The starting design is a nanobody (VHH) of 119 residues, directed against a bacterial tellurite resistance protein of the TerB family.

Target sequence: MPPLSELGKFKRLAELFVLAMKVNLTITHEQHQMAIYCLTEYGLSEHQAESFLNSGFEKLERGLIRNPELVMQAVADAFRPRDHGYILSQIQAILETQPITEEVQKFFDRCCEYLYHEM

Starting nanobody: QVQLQESGGGLVQAGGSLRLSCAASGTINSFDYTGWYRQAPGKQREWVAGIWVGGGAVYADFVKGRFTISRDNAKNTVFLQMNSLKPEDTAVYYCNRYVIEGGRLATPWGKGTQVTVSS

The two are predicted to dock like this:
């Protein structure tokens, strides 16, 4: 279980994963399963991961995530640059459980503006 | 640019096994993700399993422990071991690898490898 001082960054990451899942408007079981798995890699329980994703969905439904780029920036700030590539691979895995549309490509391009670093 | 080559498909009787391979050119790094996908005639492509370079693996529920994904980092190759095959598993199987080129998602799809399971 990660320390309490770090739970805020995983809450922001869950919000970003929610945005990734909602890009095509339809959420599949496989997308949700992938997002849960990705969060548990950081030491969260499945229950915690579900709770964070549900909170993100509620914020989105209530219109509280008005600028997705603010979530992208918050994740970039909260995680070390050496971790950004892995986060992009998690976002890709969530997105690729469904067909790649123009909207998926645009969303990923925006994530890369904050998280991509040339190696 | 990343080049992917799927192999190992074929005709097998129900209950049988096949091992698919996904060979990739290019550099492996700590955030690489490889996914296996399949597409049956008249259906959309669906995600089957995925693996990160660190060995973390995730599976779609419909494989129910019948499939195992693994990787050989020295050979830059990902495998999908398929056991207890059913006629419903008949499809073209594709692998895809996380690739970012110039800050953009590049997901090259190969021709795939045909798996046919007879009853």
């Amino acid at each position: 279980m990660p320390p309490l001082s770090e739970l805020g960054k995983f809450k922001r990451l869950a919000e970003l994963f929610v945005l990734a899942m909602k890009v095509n408007l339809t959420i599949t079981h496989e997308q949700h399963q992938m997002a849960i798995y990705c969060l548990t890699e950081y030491g969260l329980s499945e229950h915690q991961a579900e709770s964070f994703l549900n909170s993100g969905f509620e914020k989105l439904e209530r219109g509280l995530i008005r600028n997705p780029e603010l979530v992208m920036q918050a994740v970039a700030d909260a995680f070390r640059p050496r971790d950004h590539g892995y986060i992009l691979s998690q976002i890709q895995a969530i997105l690729e459980t469904q067909p790649i549309t123009e909207e998926v490509q645009k969303f990923f391009d925006r994530c890369c503006e904050y998280l991509y670093h040339e190696m | 640019q990343v080049q992917l080559q799927e192999s190992g498909g074929g005709l097998v009787q129900a209950g049988g096994s096949l091992r698919l391979s996904c060979a990739a050119s290019g550099t492996i790094n700590s955030f690489d993700y490889t996914g296996w996908y399949r597409q049956a005639p008249g259906k959309q492509r669906e995600w089957v399993a995925g693996i990160w370079v660190g060995g973390g693996a995730v599976y779609a529920d419909f494989v129910k422990g019948r499939f195992t994904i693994s990787r050989d980092n020295a050979k830059n190759t990902v495998f999908l071991q398929m056991n207890s095959l059913k006629p419903e598993d008949t499809a073209v199987y594709y692998c895809n690898r996380y690739v970012i080129e110039g800050g953009r998602l590049a997901t090259p799809w190969g021709k795939g490898t045909q798996v046919t399971v007879s009853s």

Residues are numbered sequentially along each chain, not by an antibody scheme. All structures and binding effects described here are computed, and none has been measured.

The nanobody lies across a largely helical surface. From CDR1, F31 rests on target G85 and Y33 on target A93. In CDR2, W52 sits among target Y37, C38, Y86, Q90 and A93, while CDR3 covers the target's L88, Q92 and F108. The framework also takes part: W47 lies against target E30, M34 and T97, and the nanobody's own Y37 hydrogen-bonds to target E96. Each design is compared with the baseline, the best design up to that point.

## Design 1: G56Y

G56, in CDR2, only grazes target Y37. Predicted affinity after G56Y is sharply reduced. The complex has no reliable pose, so contacts offer no explanation, although the loop may need glycine's small size or backbone freedom.

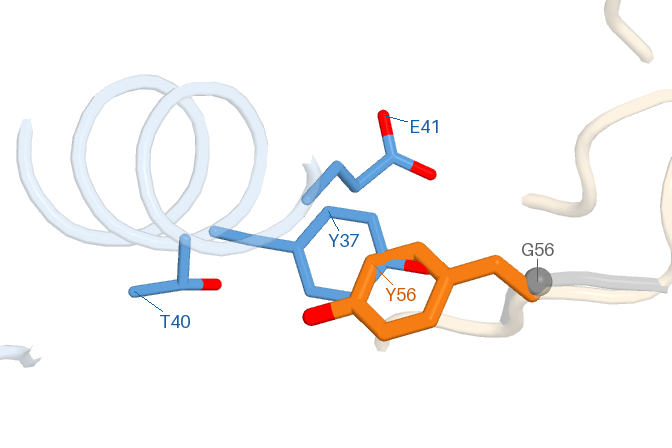
G56Y laid onto the baseline pose near target Y37, T40 and E41, with the old side chain gray, the new one orange and target residues blue. These views use one predicted model apiece and draw its polar contacts as dashes; some don't hold up in repeat predictions, and the text doesn't count them.

## Design 2: Y33L

Y33, in CDR1, rests on target A93. For the binder carrying Y33L, predicted association is strongly disfavored relative to the baseline. No dependable placement emerges. A branched aliphatic chain may be a poor substitute for a flat ring over so small a residue as alanine.

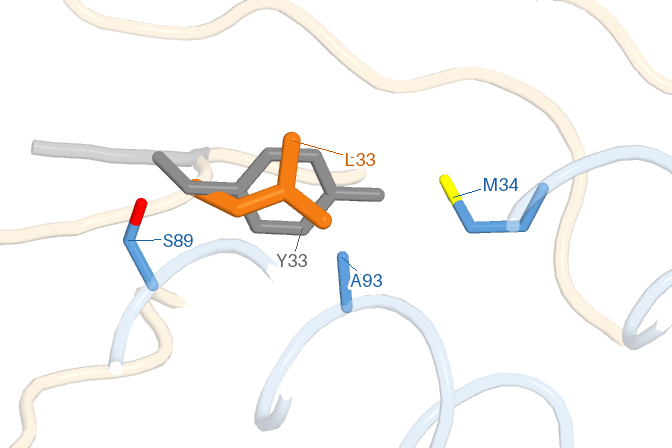
Y33L laid onto the baseline pose beside target M34, S89 and A93.

## Design 3: Y98N and A106M

Both edits fall in CDR3, where Y98 lies against target L88, S89 and Q92 and A106 makes no lasting contact. The pair is expected to improve binding greatly, and both edits enter the baseline. N98 touches only target Q92, and M106 has no consistent partner. A small amide may suit this polar patch better than a bulky ring, but the gain cannot be assigned to either edit.

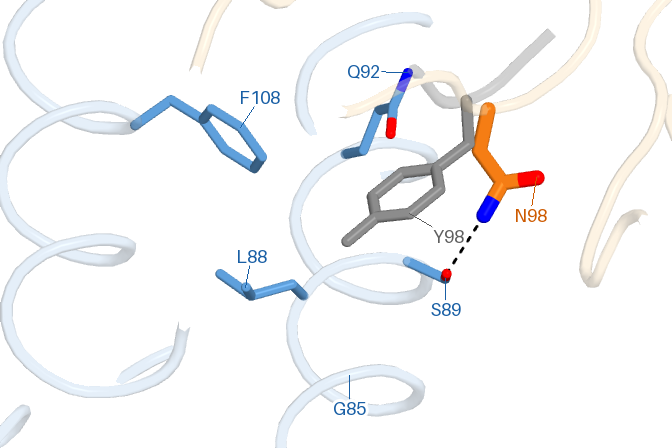
Y98N among target L88, S89 and Q92.

## Design 4: V99Y and I100L

In CDR3, V99 brushes target Q92, and I100 sits against target L88, F108 and Y116. Predicted affinity after V99Y and I100L falls steeply. The binder's position becomes uncertain. Added bulk at 99 or altered branching at 100 could disturb the loop, and the two cannot be separated.

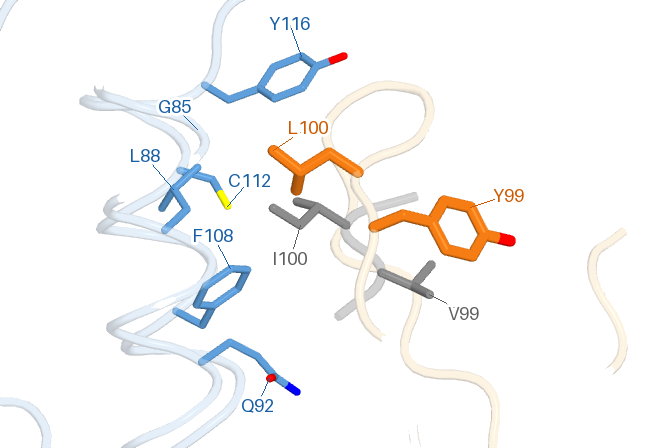
V99Y and I100L near target L88, Q92, F108 and Y116.

## Design 5: N98Y and L105P

N98 touches target Q92, while L105, also in CDR3, contacts target Q92, I100, Q105 and F108 and makes a backbone hydrogen bond to Q105. With N98Y and L105P, modelled association is heavily disfavored. The restored tyrosine reaches only Q92, and P105 keeps only F108. Proline lacks an amide hydrogen and restricts the backbone, which may explain the lost bond, but the reversal at 98 could equally be responsible for the decline.

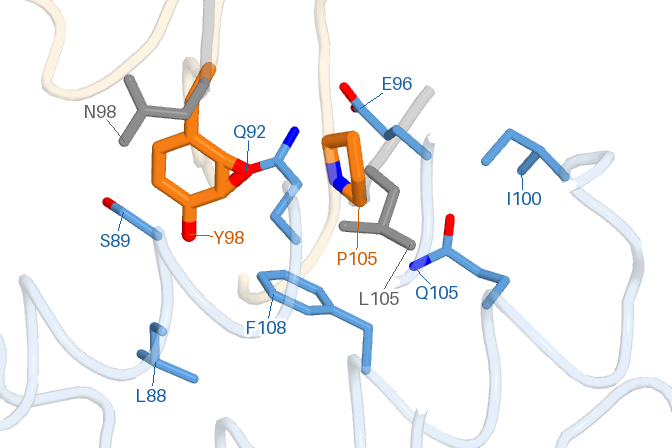
N98Y and L105P beside target Q92, I100, Q105 and F108.

## Design 6: R104K

R104, in CDR3, lies against target Q105 in the baseline. R104K is expected to weaken binding. Lysine forms a salt bridge with target D109 in place of that contact. An exposed ion pair may be worth less than the packing of arginine's broad guanidinium group.

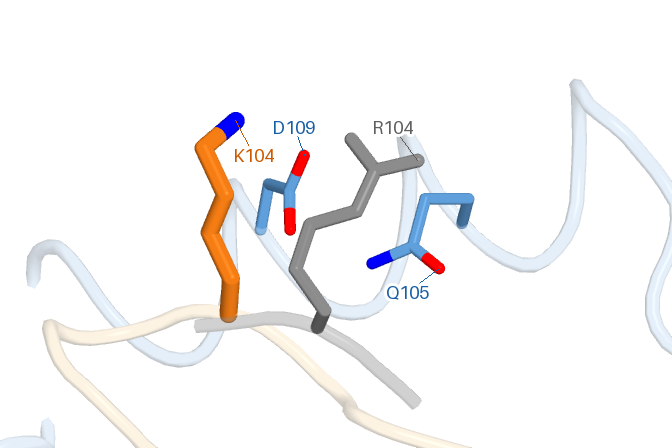
R104K with target Q105 and D109.

## Design 7: Y33V

The ring of Y33 now touches target M34 as well as A93. Computed affinity after Y33V is greatly reduced, and the model settles on no trustworthy arrangement. Valine is probably too short to span these residues and, like leucine, offers no flat face.

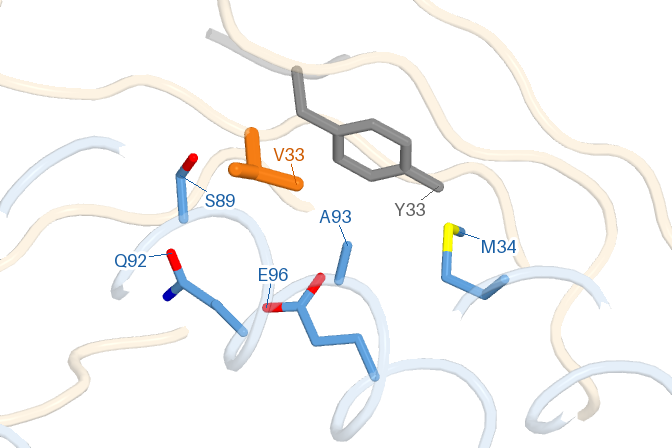
Y33V near target M34, S89 and A93.

## Design 8: W52F

W52 fills a site lined by target M34, Y37, C38, Y86, S89, Q90 and A93. For the binder carrying W52F, predicted association is favored over the baseline, and the edit is carried forward. F52 retains M34, Y37, C38, Q90 and A93. The smaller, wholly nonpolar ring appears to fit this mostly hydrophobic site more comfortably, despite touching less of it.

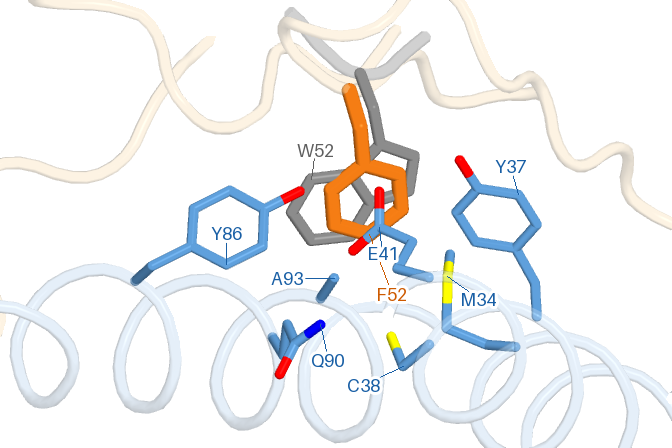
W52F among target M34, Y37, C38, Y86, Q90 and A93.

## Design 9: G103P

G103, in CDR3, passes lightly over target D109, C112 and Y116. G103P is expected to leave binding essentially as it is, and is not retained. Proline skims D109 and C112, while the binder's L105 gains target L95, I100 and Q105. The loop seems to tolerate stiffening here without profiting from it.

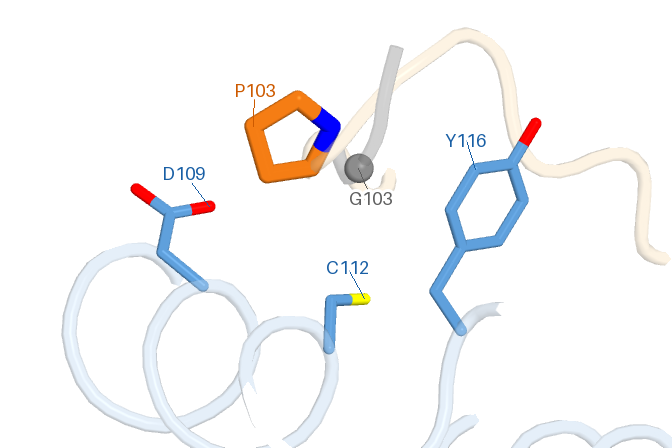
G103P near target D109, C112 and Y116.

## Design 10: L105R

In the current baseline, L105 rests on target Q92 and F108. Predicted affinity after L105R is about unchanged, so leucine stays. Arginine makes only glancing contact with target Q105 and D109, and the binder's V58 picks up target Q33. The leucine's packing therefore appears dispensable.

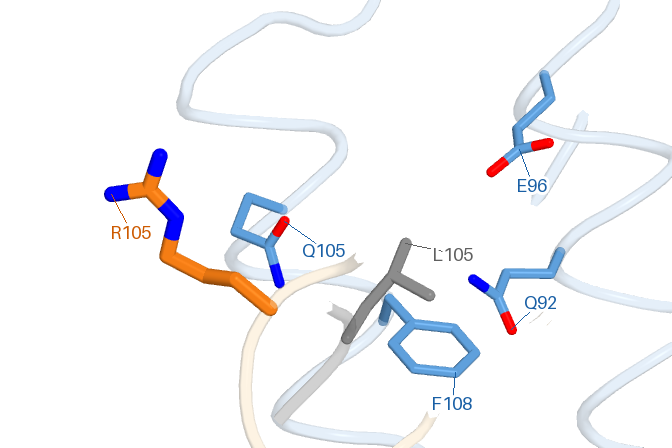
L105R near target Q92, Q105 and F108.

## Design 11: Y33M

This edit puts a flexible thioether where Y33 meets target M34 and A93. For the binder carrying Y33M, computed association is strongly disfavored. Its docking cannot be established with confidence. Taken with leucine and valine, methionine suggests that hydrophobicity alone is insufficient here.

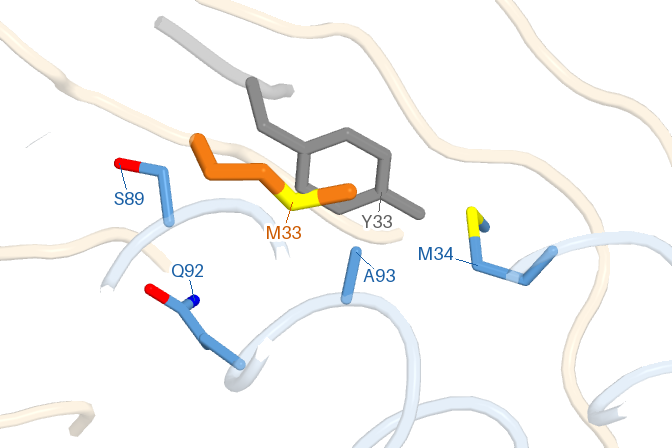
Y33M beside target M34, S89 and A93.

## Design 12: L105M

Methionine replaces the leucine that contacts target Q92 and F108. L105M is expected to make little difference to binding, and the baseline stands. M105 keeps those partners and adds target I100, while the binder's V58 again reaches target Q33. Position 105 seems permissive toward flexible side chains.

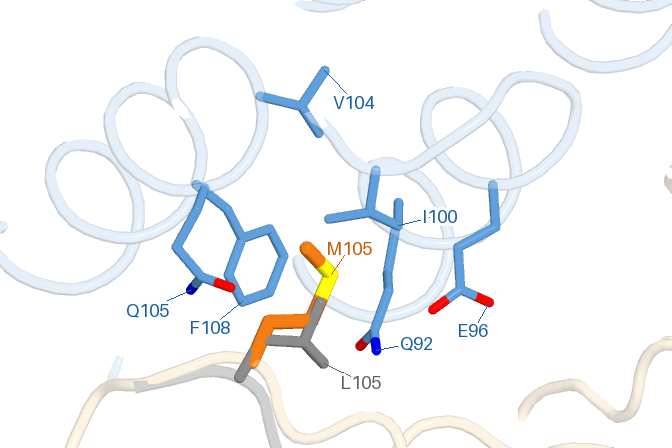
L105M among target Q92, I100 and F108.

## Design 13: F52Y and N98Q

F52 is enclosed by target M34, Y37, C38, Q90 and A93. N98, in this baseline, touches target S89 and Q92 and hydrogen-bonds to S89. Modelled affinity after F52Y and N98Q drops sharply, and no credible pose is found. The added hydroxyl may fit poorly, or the longer amide may overshoot S89; this design cannot distinguish the two.

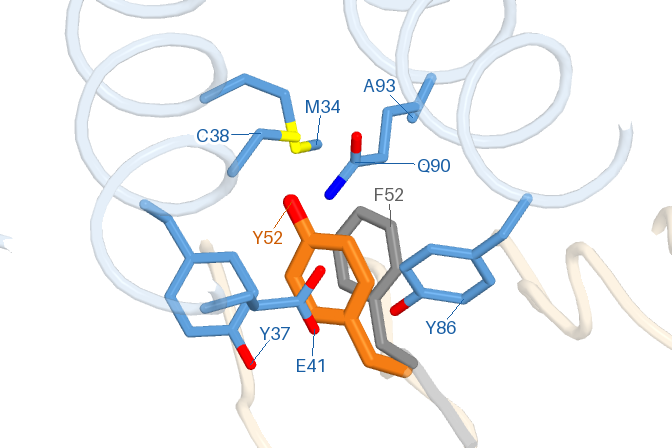
F52Y laid onto the baseline pose among target M34, Y37, C38 and Q90.

## Design 14: Y33F

Y33F removes only the hydroxyl from the ring lying on target M34 and A93. Predicted association is disfavored relative to the baseline, though less severely than with the aliphatic replacements. F33 keeps the same partners. The ring thus seems to secure the pose, while the hydroxyl adds something that the contacts do not explain.

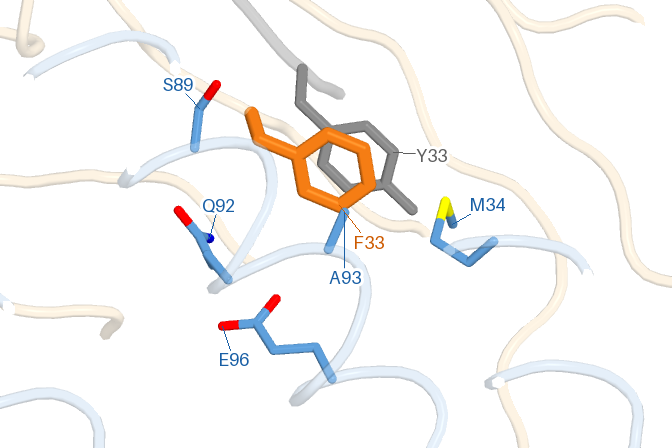
Y33F against target M34 and A93.

## Design 15: F52Y

Here the hydroxyl alone is added to the ring facing target M34, Y37, C38, Q90 and A93. F52Y is expected to weaken binding greatly, and the binding mode is left unresolved. Burying a hydroxyl without a partner, or crowding the ring's tip, is a plausible cause. This edit could account for design 13 by itself, leaving the effect of N98Q unknown.

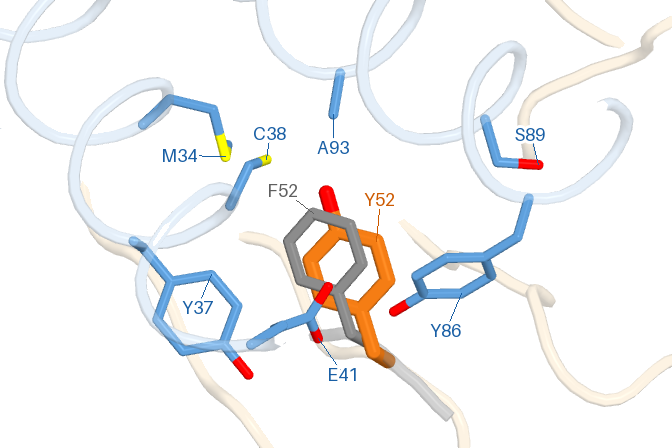
F52Y laid onto the baseline pose near target M34, Y37, C38 and Y86.

## Design 16: V58F

V58, in CDR2, sits on target M34 and Y37. Predicted affinity after V58F is roughly unchanged, and valine is kept. F58 extends to target E30 and Q33. The backbones of binder G56 and Y59 gain hydrogen bonds to target Y37 and E30, respectively, and binder L105 reaches target I100. Binder D61 loses both its bond to target H29 and its unfavorable proximity to E30. These rearrangements may simply offset one another.

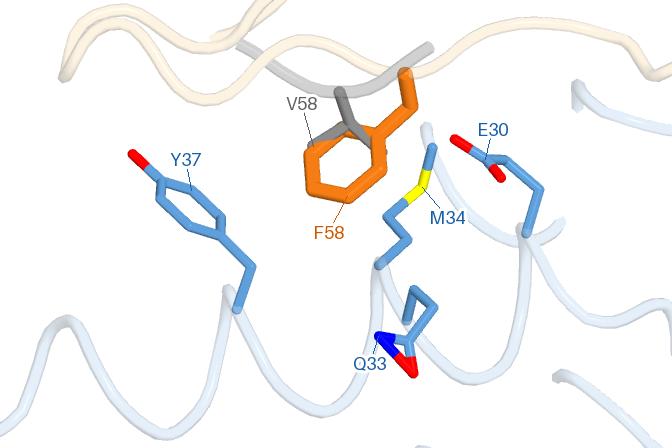
V58F beside target E30, Q33, M34 and Y37.

## Design 17: F52L and G103F

F52 occupies its site around target M34, Y37, C38, Q90 and A93, and G103 lies at the fringe of target D109, C112 and Y116. With F52L and G103F, modelled association is heavily disfavored. L52 keeps only Y37 and A93, while F103 meets Y116. Binder Y33 and W47 leave target M34, gaining Q92 and E96 respectively, and binder V58 loses target Y37. Leucine probably underfills the site, although G103F may share responsibility.

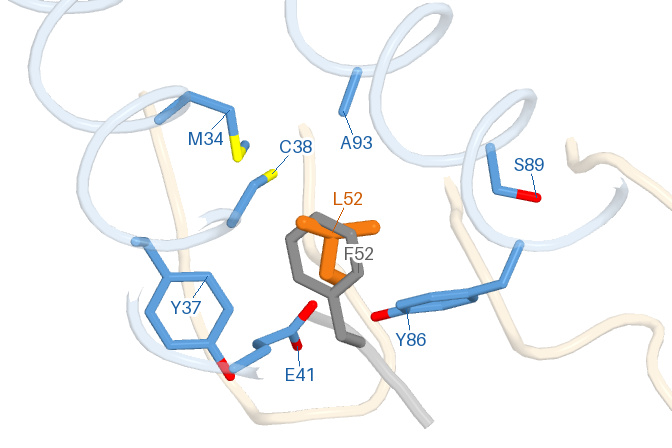
F52L among target M34, Y37, C38 and A93.

## Design 18: I100G

The binder's I100 lies against target L88, F108 and Y116. I100G is expected to improve binding and becomes the baseline. Glycine has no stable contact, but its neighbors engage: binder E101 rests on target Y116, the G103 backbone hydrogen-bonds to target Q105, and L105 reaches target I100. Removing the branched side chain may let CDR3 settle more favorably.

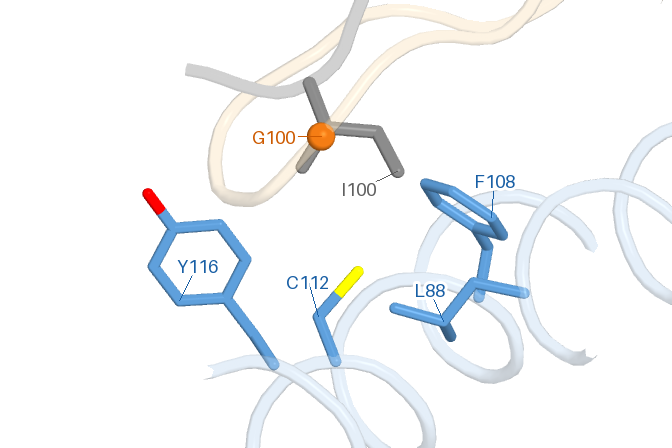
I100G near target L88, F108 and Y116.

## The resulting design

Design 18 is the best overall. It carries W52F, Y98N, I100G and A106M, has a confidently modelled interface, and is predicted to bind far better than the starting nanobody. In this complex, binder D32 hydrogen-bonds to target S89, and M106 touches target E96 and I100.

Final nanobody: QVQLQESGGGLVQAGGSLRLSCAASGTINSFDYTGWYRQAPGKQREWVAGIFVGGGAVYADFVKGRFTISRDNAKNTVFLQMNSLKPEDTAVYYCNRNVGEGGRLMTPWGKGTQVTVSS

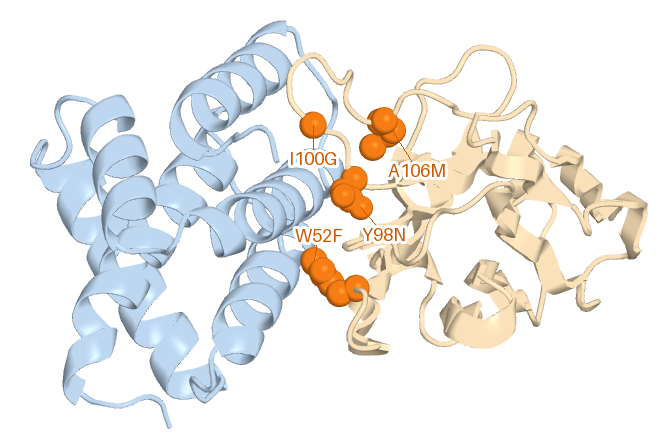
The final complex, with the target pale blue, the binder pale orange and side chains that differ from the start as orange spheres.

## What the target asks of a binder

The predictions favor an aromatic core over target M34, Y37, C38 and A93. Phenylalanine is preferred at binder position 52, ahead of tryptophan and far ahead of tyrosine. Position 33 prefers tyrosine, loses ground with phenylalanine and fares much worse with aliphatic chains. The binder's framework Y37, W47 and D61 flank this core, though their importance is untested.

In CDR3, the predictions favor glycine at 100, arginine over lysine at 104, and asparagine at 98, facing target S89 and Q92, together with methionine at 106. Position 105 accepts leucine, methionine or arginine, 58 accepts valine or phenylalanine, and 103 accepts glycine or proline.

The clearest changes to avoid are a ring at 56, a hydroxyl at 52 and loss of the ring at 33. Leucine at 52 and proline at 105 are suspect, but appear only alongside other edits. Across the series, predicted binding appears to depend more on fit in the aromatic core and freedom in CDR3 than on additional contacts.